Designing a minibinder against an Alistipes lipocalin

The target is a lipocalin family protein from Alistipes sp., or possibly one domain of it. Its site spans strands and loops, combining aromatic and aliphatic side chains with polar and acidic ones.

Target sequence: MKKLFLILTIASLSFASCSKDEDKDPGNFDYDKELLYGTWRIVECMGITWPYQTTTATFRPDGTYHGQGYFGTGSGTYKLSGSRITCYVDGEKFMWYDVISLSGTTCNLVAYDDSGNIKITCIKQ

Starting binder, 67 residues: MLEERKFFVSVMKRIVKRARKRFSPEDVEKLKEIYEKAKNTEDEEEFFYYVFAFHDVLEEAELAASQ

In silico complex, binder last:
Amino acid sequence: MKKLFLILTIASLSFASCSKDEDKDPGNFDYDKELLYGTWRIVECMGITWPYQTTTATFRPDGTYHGQGYFGTGSGTYKLSGSRITCYVDGEKFMWYDVISLSGTTCNLVAYDDSGNIKITCIKQ
Amino acid sequence: MLEERKFFVSVMKRIVKRARKRFSPEDVEKLKEIYEKAKNTEDEEEFFYYVFAFHDVLEEAELAASQ
């Protein structure tokens, strides 16, 4: 691409760069991010079938998330780094996850907070 | 079970703290009461009961707050 052509392209986009919300990319991930995007429900926890349909987390491409139940009840943001998903509520780290496997519509992961951790299996809705 | 207990007790505490901004005082008090019982029990079966009881109240509170 020629130097002059690139300069003109950048100049013509200067107004758009002030509103580029797609730069809120949640980060680099070891898995296909398209598999992550959507709503996930806990189906197994503590070695038992989880009885609630309302323990869910929604991850969006713009770096926002929404949690219900023990996923933290409310909305926030998330970041990806390697196999880790980190969730923030009110600007503070609420919970983070290490993904063990993410394939099709099934995710096995460990959920952490400052005090402990729990292994869970989730299904994409 | 030690890691799982630590996880749930901590999550409950943080949910109760944030609930004061979102839920009715009655629902916050129900959540807080269950959290205190879960934190203080040494019985595993009783602990699981409180984990589920907390979720039941939380589910109702979330529904009410979405109105």
């Amino acid at each position: 691409m020629k130097k002059l052509f690139l300069i003109l392209t950048i100049a013509s986009l200067s107004f758009a760069s002030c509103s580029k919300d797609e730069d809120k990319d949640p980060g680099n991930f070891d898995y296909d991010k398209e598999l992550l995007y959507g709503t996930w429900r806990i189906v197994e926890c503590m070695g038992i079938t989880w009885p609630y349909q309302t323990t869910t987390a929604t991850f969006r491409p713009d770096g926002t998330y929404h949690g219900q139940g023990y996923f933290g009840t409310g909305s926030g943001t998330y970041k990806l780094s390697g196999s880790r998903i980190t969730c923030y509520v009110d600007g503070e780290k609420f919970m983070w996850y290490d993904v063990i496997s993410l394939s099709g519509t099934t995710c096995n992961l460990v959920a952490y907070d400052d005090s402990g951790n729990i292994k869970i299996t989730c299904i994409k809705q | 079970m030690l890691e799982e207990r630590k996880f749930f007790v901590s999550v409950m505490k943080r949910i109760v703290k944030r609930a004061r901004k979102r839920f009715s005082p009655e629902d916050v008090e129900k959540l807080k009461e269950i959290y205190e019982k879960a934190k203080n029990t040494e019985d595993e079966e009783e602990f699981f009961y409180y984990v589920f009881a907390f979720h039941d109240v939380l589910e109702e509170a979330e529904l009410a707050a979405s109105q």

The binder meets the site with helices 1 and 3. Each trial alters the template, the best binder so far. All structures and binding effects are computed rather than measured, and may be mistaken.

Trial 1. Problem: Binder E3 hydrogen-bonds to target N117, I15 grazes target G69 and T73, and D56 hydrogen-bonds to target Y52. How would a binder carrying E3Q, I15V and D56M fare? Solution: Likely far worse than the template. Q3 has a backbone bond to target N117, but V15 makes no lasting contact and M56 only brushes target Y52. This trial cannot apportion the blame.

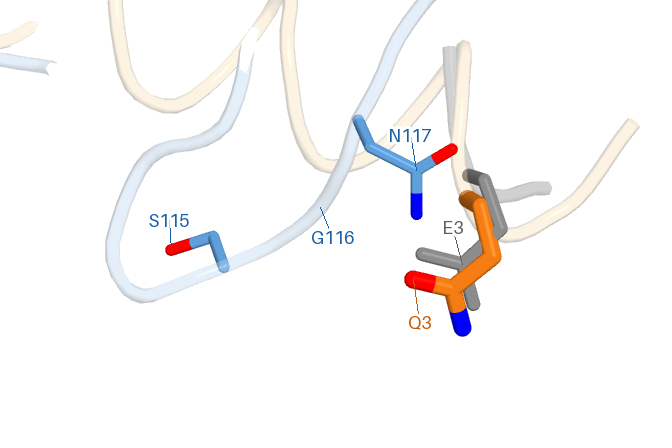
E3Q beside target S115, G116 and N117, with the old side chain gray, the new one orange and target residues blue. Only one of the repeated predictions is pictured each time, with dashes for its possible hydrogen bonds; a bond that most other predictions lack is treated as absent in the text.

Trial 2. Problem: Binder D56, in helix 3, both rests against target Y52 and hydrogen-bonds to it. Is D56M alone predicted to bind more strongly? Solution: No, it appears to bind more weakly. Methionine still touches the tyrosine but loses the hydrogen bond, which greasy contact apparently cannot replace.

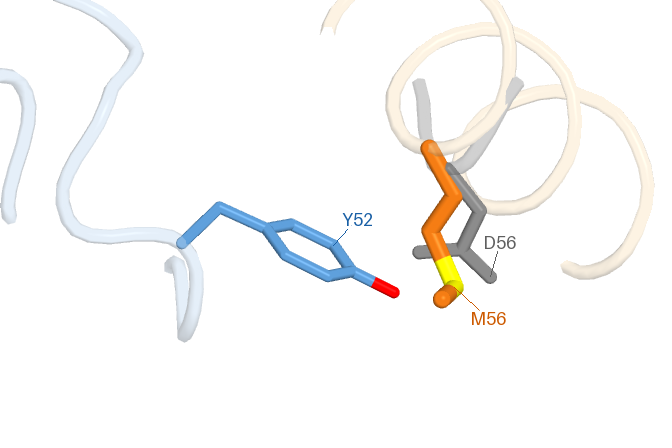
D56M beside target Y52.

Trial 3. Problem: Binder I15, in helix 1, lies just within reach of target G69 and T73. Could I15V alone give a tighter hold? Solution: No, the predicted hold is much looser. Valine only skims target Y70, and binder L58, E59 and E62 lose packing contacts. Removing one carbon may unsettle how both helices sit.

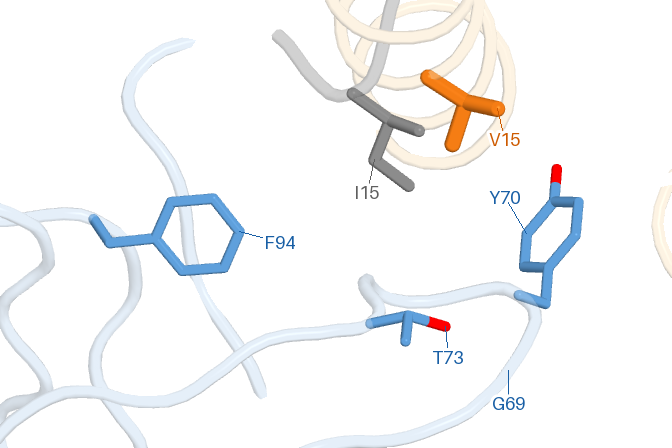
I15V near target G69, Y70, T73 and F94.

Trial 4. Problem: Binder E3 bonds to target N117, binder Y50 has no regular partner, and E62 touches target Q68 while hydrogen-bonding to T73 and the G69 backbone. How would E3D, Y50F and E62Y fare? Solution: Likely worse than the template. D3 has a backbone bond to target N117, F50 remains unengaged, and Y62 merely leans on target T73. Losing the glutamate's hydrogen bonds at 62 is a plausible cause, though not an isolated one.

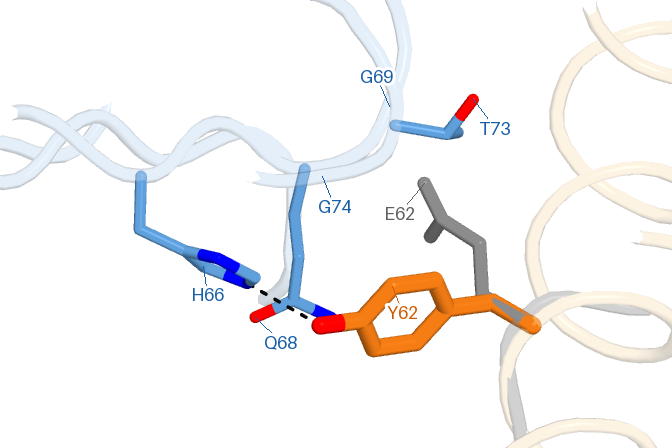
E62Y near target Q68, G69 and T73.

Trial 5. Problem: Binder F7, in helix 1, nestles among target M95, A111, Y112, D113, G116, N117 and I118. Is F7E predicted to bind more strongly? Solution: No, it appears to bind far more weakly. The variant cannot be placed reliably on the target. Presumably a carboxylate fills the ring's space poorly and is costly to bury near acidic target D113.

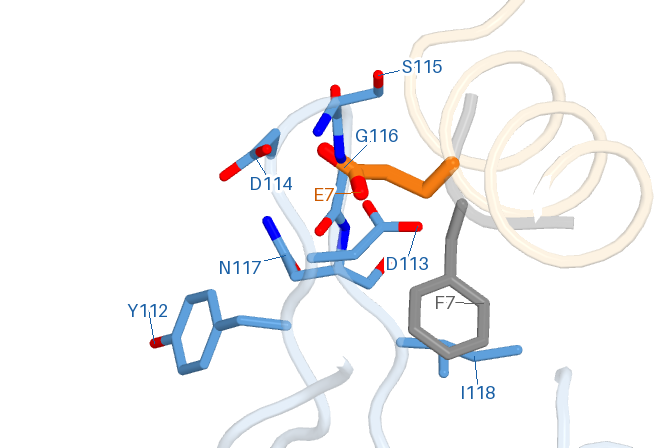
F7E, overlaid on the template's pose, beside target residues Y112 through I118.

Trial 6. Problem: Binder E3 bonds to target N117, R14 touches target F94 and forms a salt bridge with D113, and H55 lies against target W50, Y52 and Y70. Could E3Q, R14K and H55A tighten the hold? Solution: Yes, the modelled hold is tighter, and this becomes the template. Q3 adds a backbone bond to target N117. K14 pairs with target D113 and D114 and bonds to the F94 backbone, while A55 still meets all three aromatics. Binder K21 also gains a salt bridge to target D90. Richer polar pairing and a closer fit may both help, but no replacement earns sole credit.

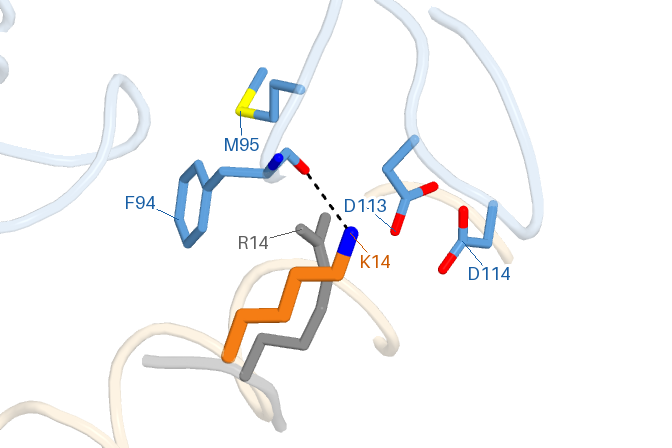
R14K among target F94, M95, D113 and D114.

Trial 7. Problem: Binder R18, in helix 1, contacts target V89 and F94 and forms salt bridges with D90 and E92. How would R18Q fare? Solution: Likely better than the template, which it now replaces. Q18 settles against target G72, T73 and V89, hydrogen-bonding to the T73 backbone. Binder I15 and L58 gain packing too. A shorter, neutral side chain seems to seat the helix well enough to outweigh the lost salt bridges.

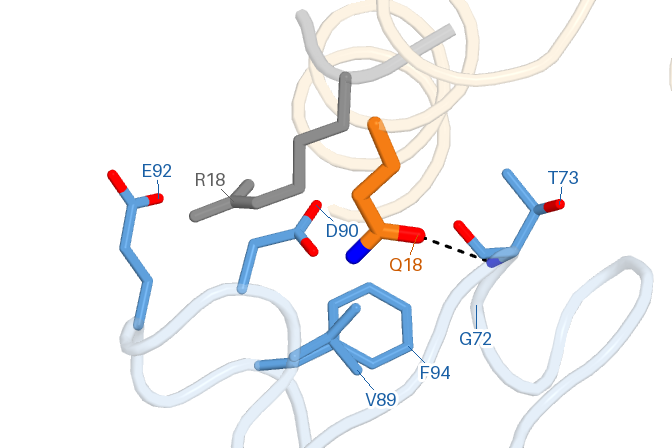
R18Q near target G72, T73, V89, D90, E92 and F94.

Trial 8. Problem: Binder I15 now rests on target Y70, G72 and F94. Is I15V predicted to bind more strongly in this setting? Solution: No, it appears to bind more weakly. Of those partners, valine keeps only Y70. New contacts elsewhere do not compensate, suggesting again that isoleucine's extra reach matters.

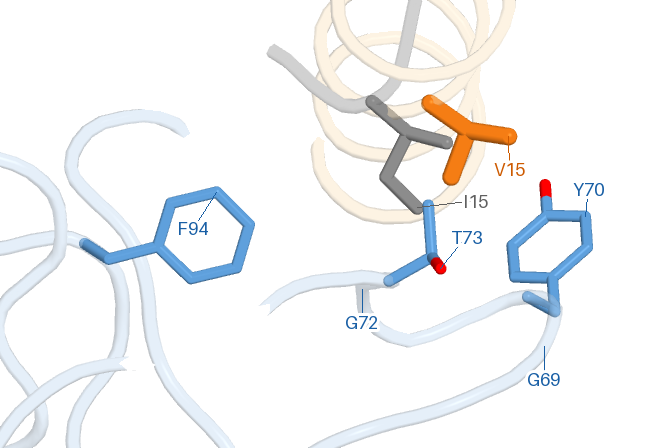
I15V near target Y70, G72 and F94.

Trial 9. Problem: Binder A55 sits within helix 3, facing target W50, Y52 and Y70. Could A55P give a tighter hold? Solution: No, the computed hold is far looser. Proline misses target W50, and neighboring binder D56 loses its hydrogen bond to target Y52. Lacking a backbone NH, proline probably distorts the helix.

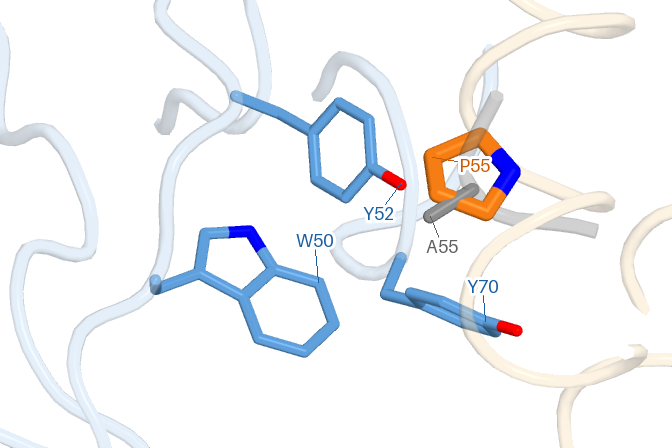
A55P facing target W50, Y52 and Y70.

Trial 10. Problem: Binder R22 touches target T73 and G74, bonds to the T73 backbone and pairs with D90. Binder P25 has no regular partner, and D56 bonds to target Y52. How would R22K, P25K and D56M fare? Solution: Likely worse than the template. K22 makes just a hydrogen bond to target T73, K25 finds no partner, and M56 touches target Y52 without bonding. Given trial 2, D56M is a reasonable suspect.

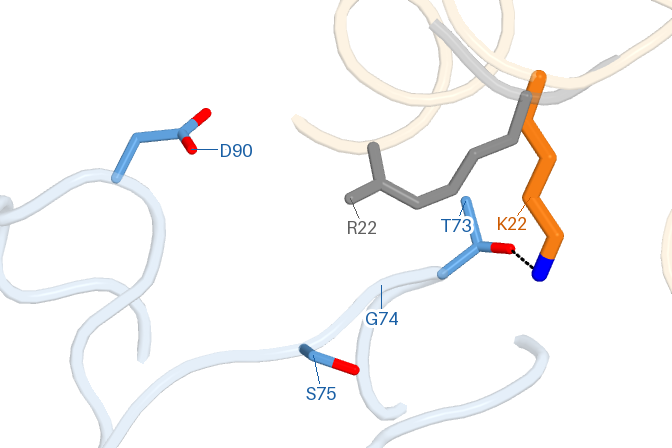
R22K near target T73, G74 and D90.

Trial 11. Problem: Binder M12 grazes target Y70, I15 contacts target Y70, G72 and F94, and R22 engages target T73, G74 and D90. Is the M12Y, I15E, R22F variant predicted to bind more strongly? Solution: No, it appears to bind far more weakly. Y12 hydrogen-bonds to target Y70, and E15 to target G72 and T73. Yet E15 leaves the aromatics, and F22 keeps only packing on target T73 and G74. The new bonds may not repay burying a charge at 15, although all three replacements could contribute.

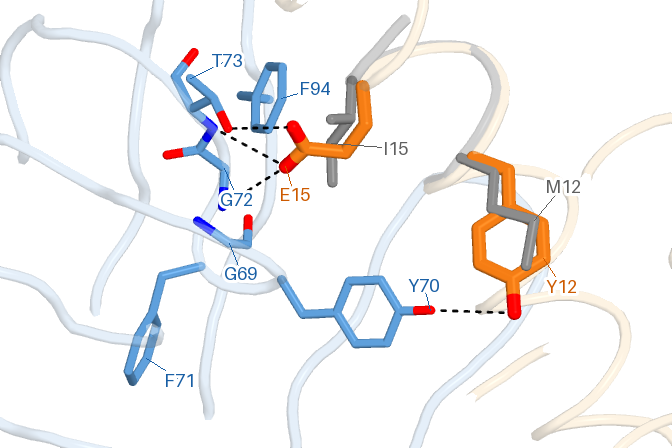
I15E and M12Y near target Y70, G72, T73 and F94.

Trial 12. Problem: Binder F54, in helix 3, leans on target Y70. Could F54Y give a tighter hold? Solution: No, the predicted hold stays similar, and the template stands. Tyrosine keeps the same contact, and its hydroxyl apparently adds nothing useful.

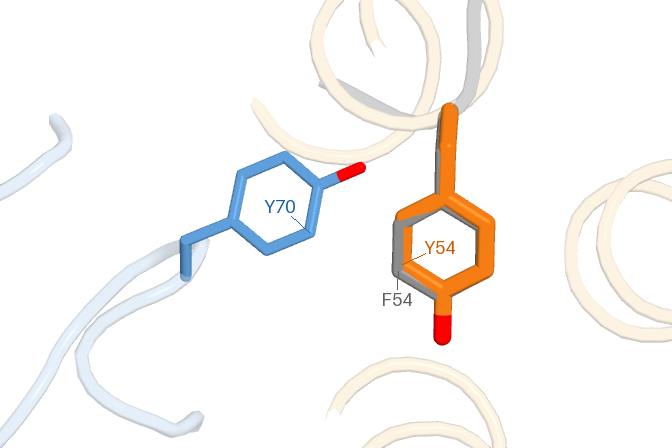
F54Y beside target Y70.

Trial 13. Problem: Binder K21 pairs with target D90, E62 engages target T54, Q68, G69 and T73, and L63 touches target T54. How would K21E, E62S and L63F fare? Solution: Likely far worse than the template. None of the new residues keeps a lasting contact. Glutamate may be repelled by target D90, and serine is probably too short to reach its predecessor's partners, but their shares are unknown.

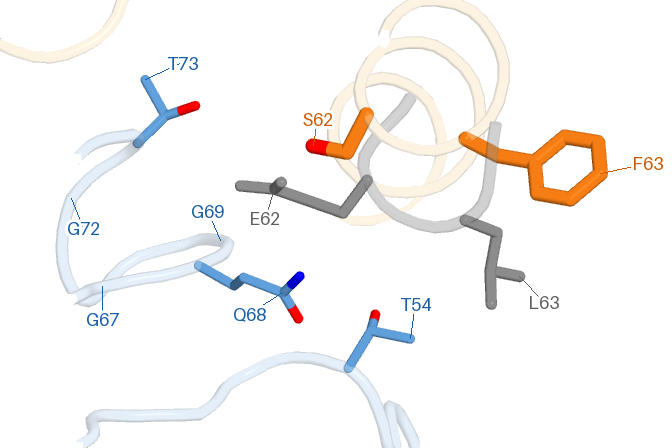
E62S and L63F near target T54, Q68, G69 and T73.

Trial 14. Problem: Binder Q3 bonds to target N117, E4 touches target M46 and I118, and L58 covers target G69 and Y70. Is the Q3N, E4N, L58G variant predicted to bind more strongly? Solution: No, it appears to bind far more weakly. N3 has a backbone bond to target N117 and N4 keeps both partners, whereas G58 loses its contacts. Glycine, which removes packing and destabilizes helices, is the likeliest culprit, though untested alone.

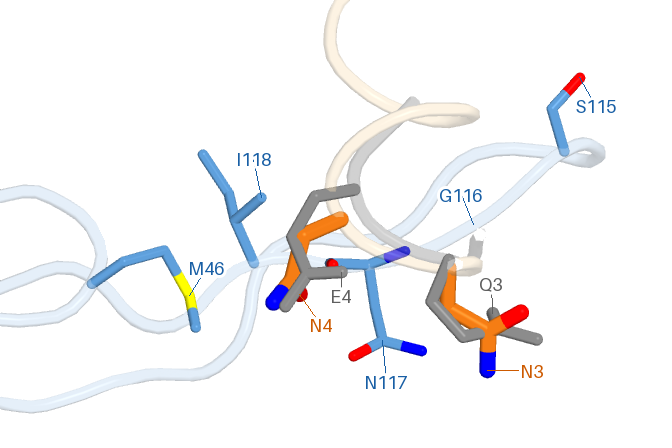
E4N and Q3N near target M46, N117 and I118.

Trial 15. Problem: Binder K6 touches target S115, F7 fills the hollow between target M95 and I118, and A55 faces target W50, Y52 and Y70. Could K6I, F7T and A55Y tighten the hold? Solution: No, the modelled hold is looser. I6 scarcely reaches target S115, while Y55 keeps the aromatics and adds target G69. T7 bonds to the target N117 backbone but loses M95, A111, Y112 and D113. An underfilled hollow would fit trial 5, though the other replacements may matter.

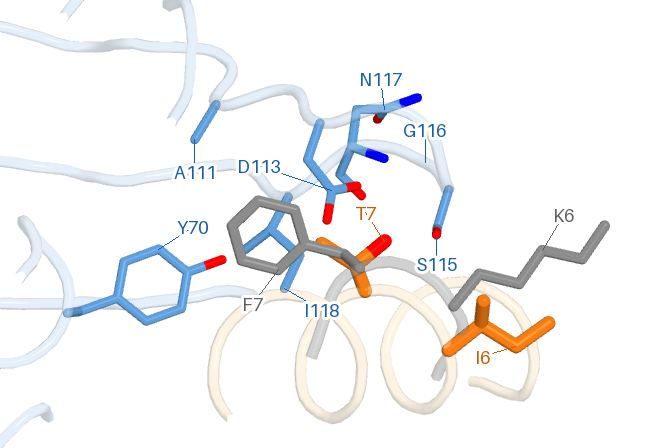
F7T and K6I near target A111, D113, S115, N117 and I118.

Trial 16. Problem: Binder F8, in helix 1, lies against target M46, Y70 and I118. How would F8K fare? Solution: Likely far worse than the template. Lysine keeps target M46 and I118 but loses Y70, and other helix 1 contacts fall away. This hydrophobic patch seems to suit a ring better than a flexible, charged chain.

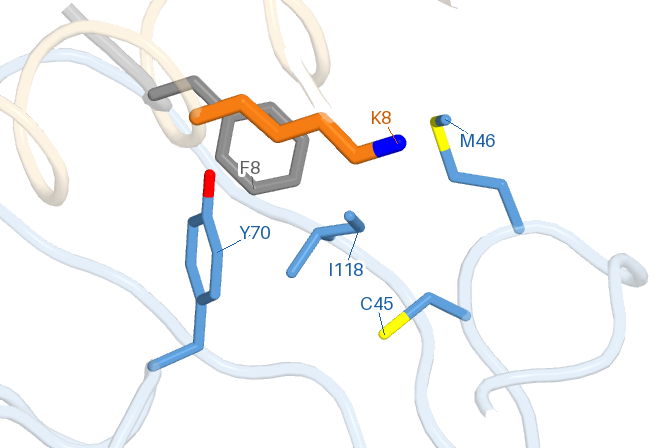
F8K near target M46, Y70 and I118.

Trial 17. Problem: Binder R22 engages target T73, G74 and D90, S24 sits in a loop without a regular partner, and binder F48 touches target M46. Is the R22K, S24P, F48M variant predicted to bind more strongly? Solution: Yes, it appears to bind more strongly, and becomes the template. K22 hydrogen-bonds to target T73, P24 stays clear of the target, and M48 still meets target M46. The contacts do not explain the gain, since several are lost. Proline may stiffen the loop, but that is conjecture.

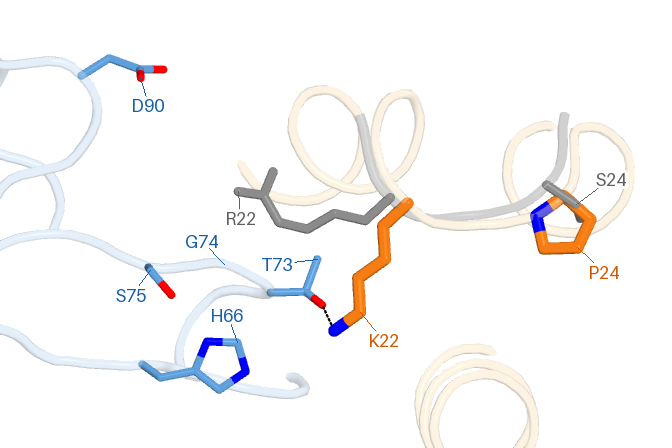
R22K and S24P, with target T73, G74 and D90.

The best design is that of trial 17, carrying E3Q, R14K, R18Q, R22K, S24P, F48M and H55A. It is confidently modelled and predicted to bind far better than the starting binder.

Final binder: MLQERKFFVSVMKKIVKQARKKFPPEDVEKLKEIYEKAKNTEDEEEFMYYVFAFADVLEEAELAASQ

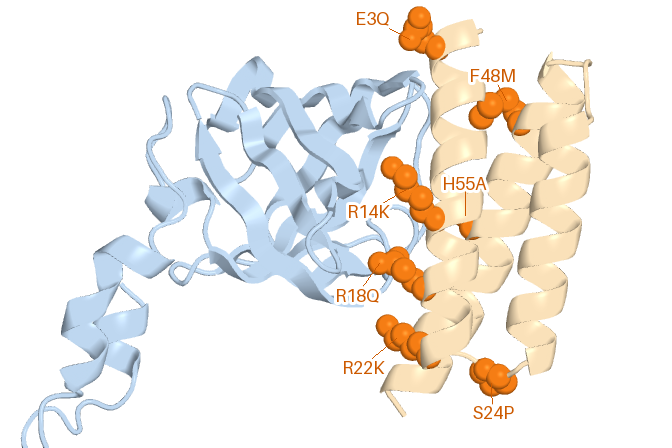
The final complex, with the target pale blue, the binder pale orange and side chains that differ from the start as orange spheres.

What does this target want? The predictions favor hydrophobic anchors on binder helix 1: phenylalanine at 7 between target M95 and I118, phenylalanine at 8 against target M46 and Y70, and isoleucine at 15 over target Y70 and G72. Around them they favor polar partners, notably glutamine at 18 for the target T73 backbone and aspartate at 56 for target Y52. Either phenylalanine or tyrosine serves at binder 54.

Evidence from combined replacements, which is less certain, favors lysines at binder 14 and 21 facing target D113 and D90, alanine at 55 against the target's aromatics, leucine at 58 over target G69, and glutamate at 62 bonding to target G69 and T73. The predictions argue against charging or shrinking the anchors, putting proline or glycine in the binding face of helix 3, and trading the hydrogen bonds at 56 or 62 for packing alone.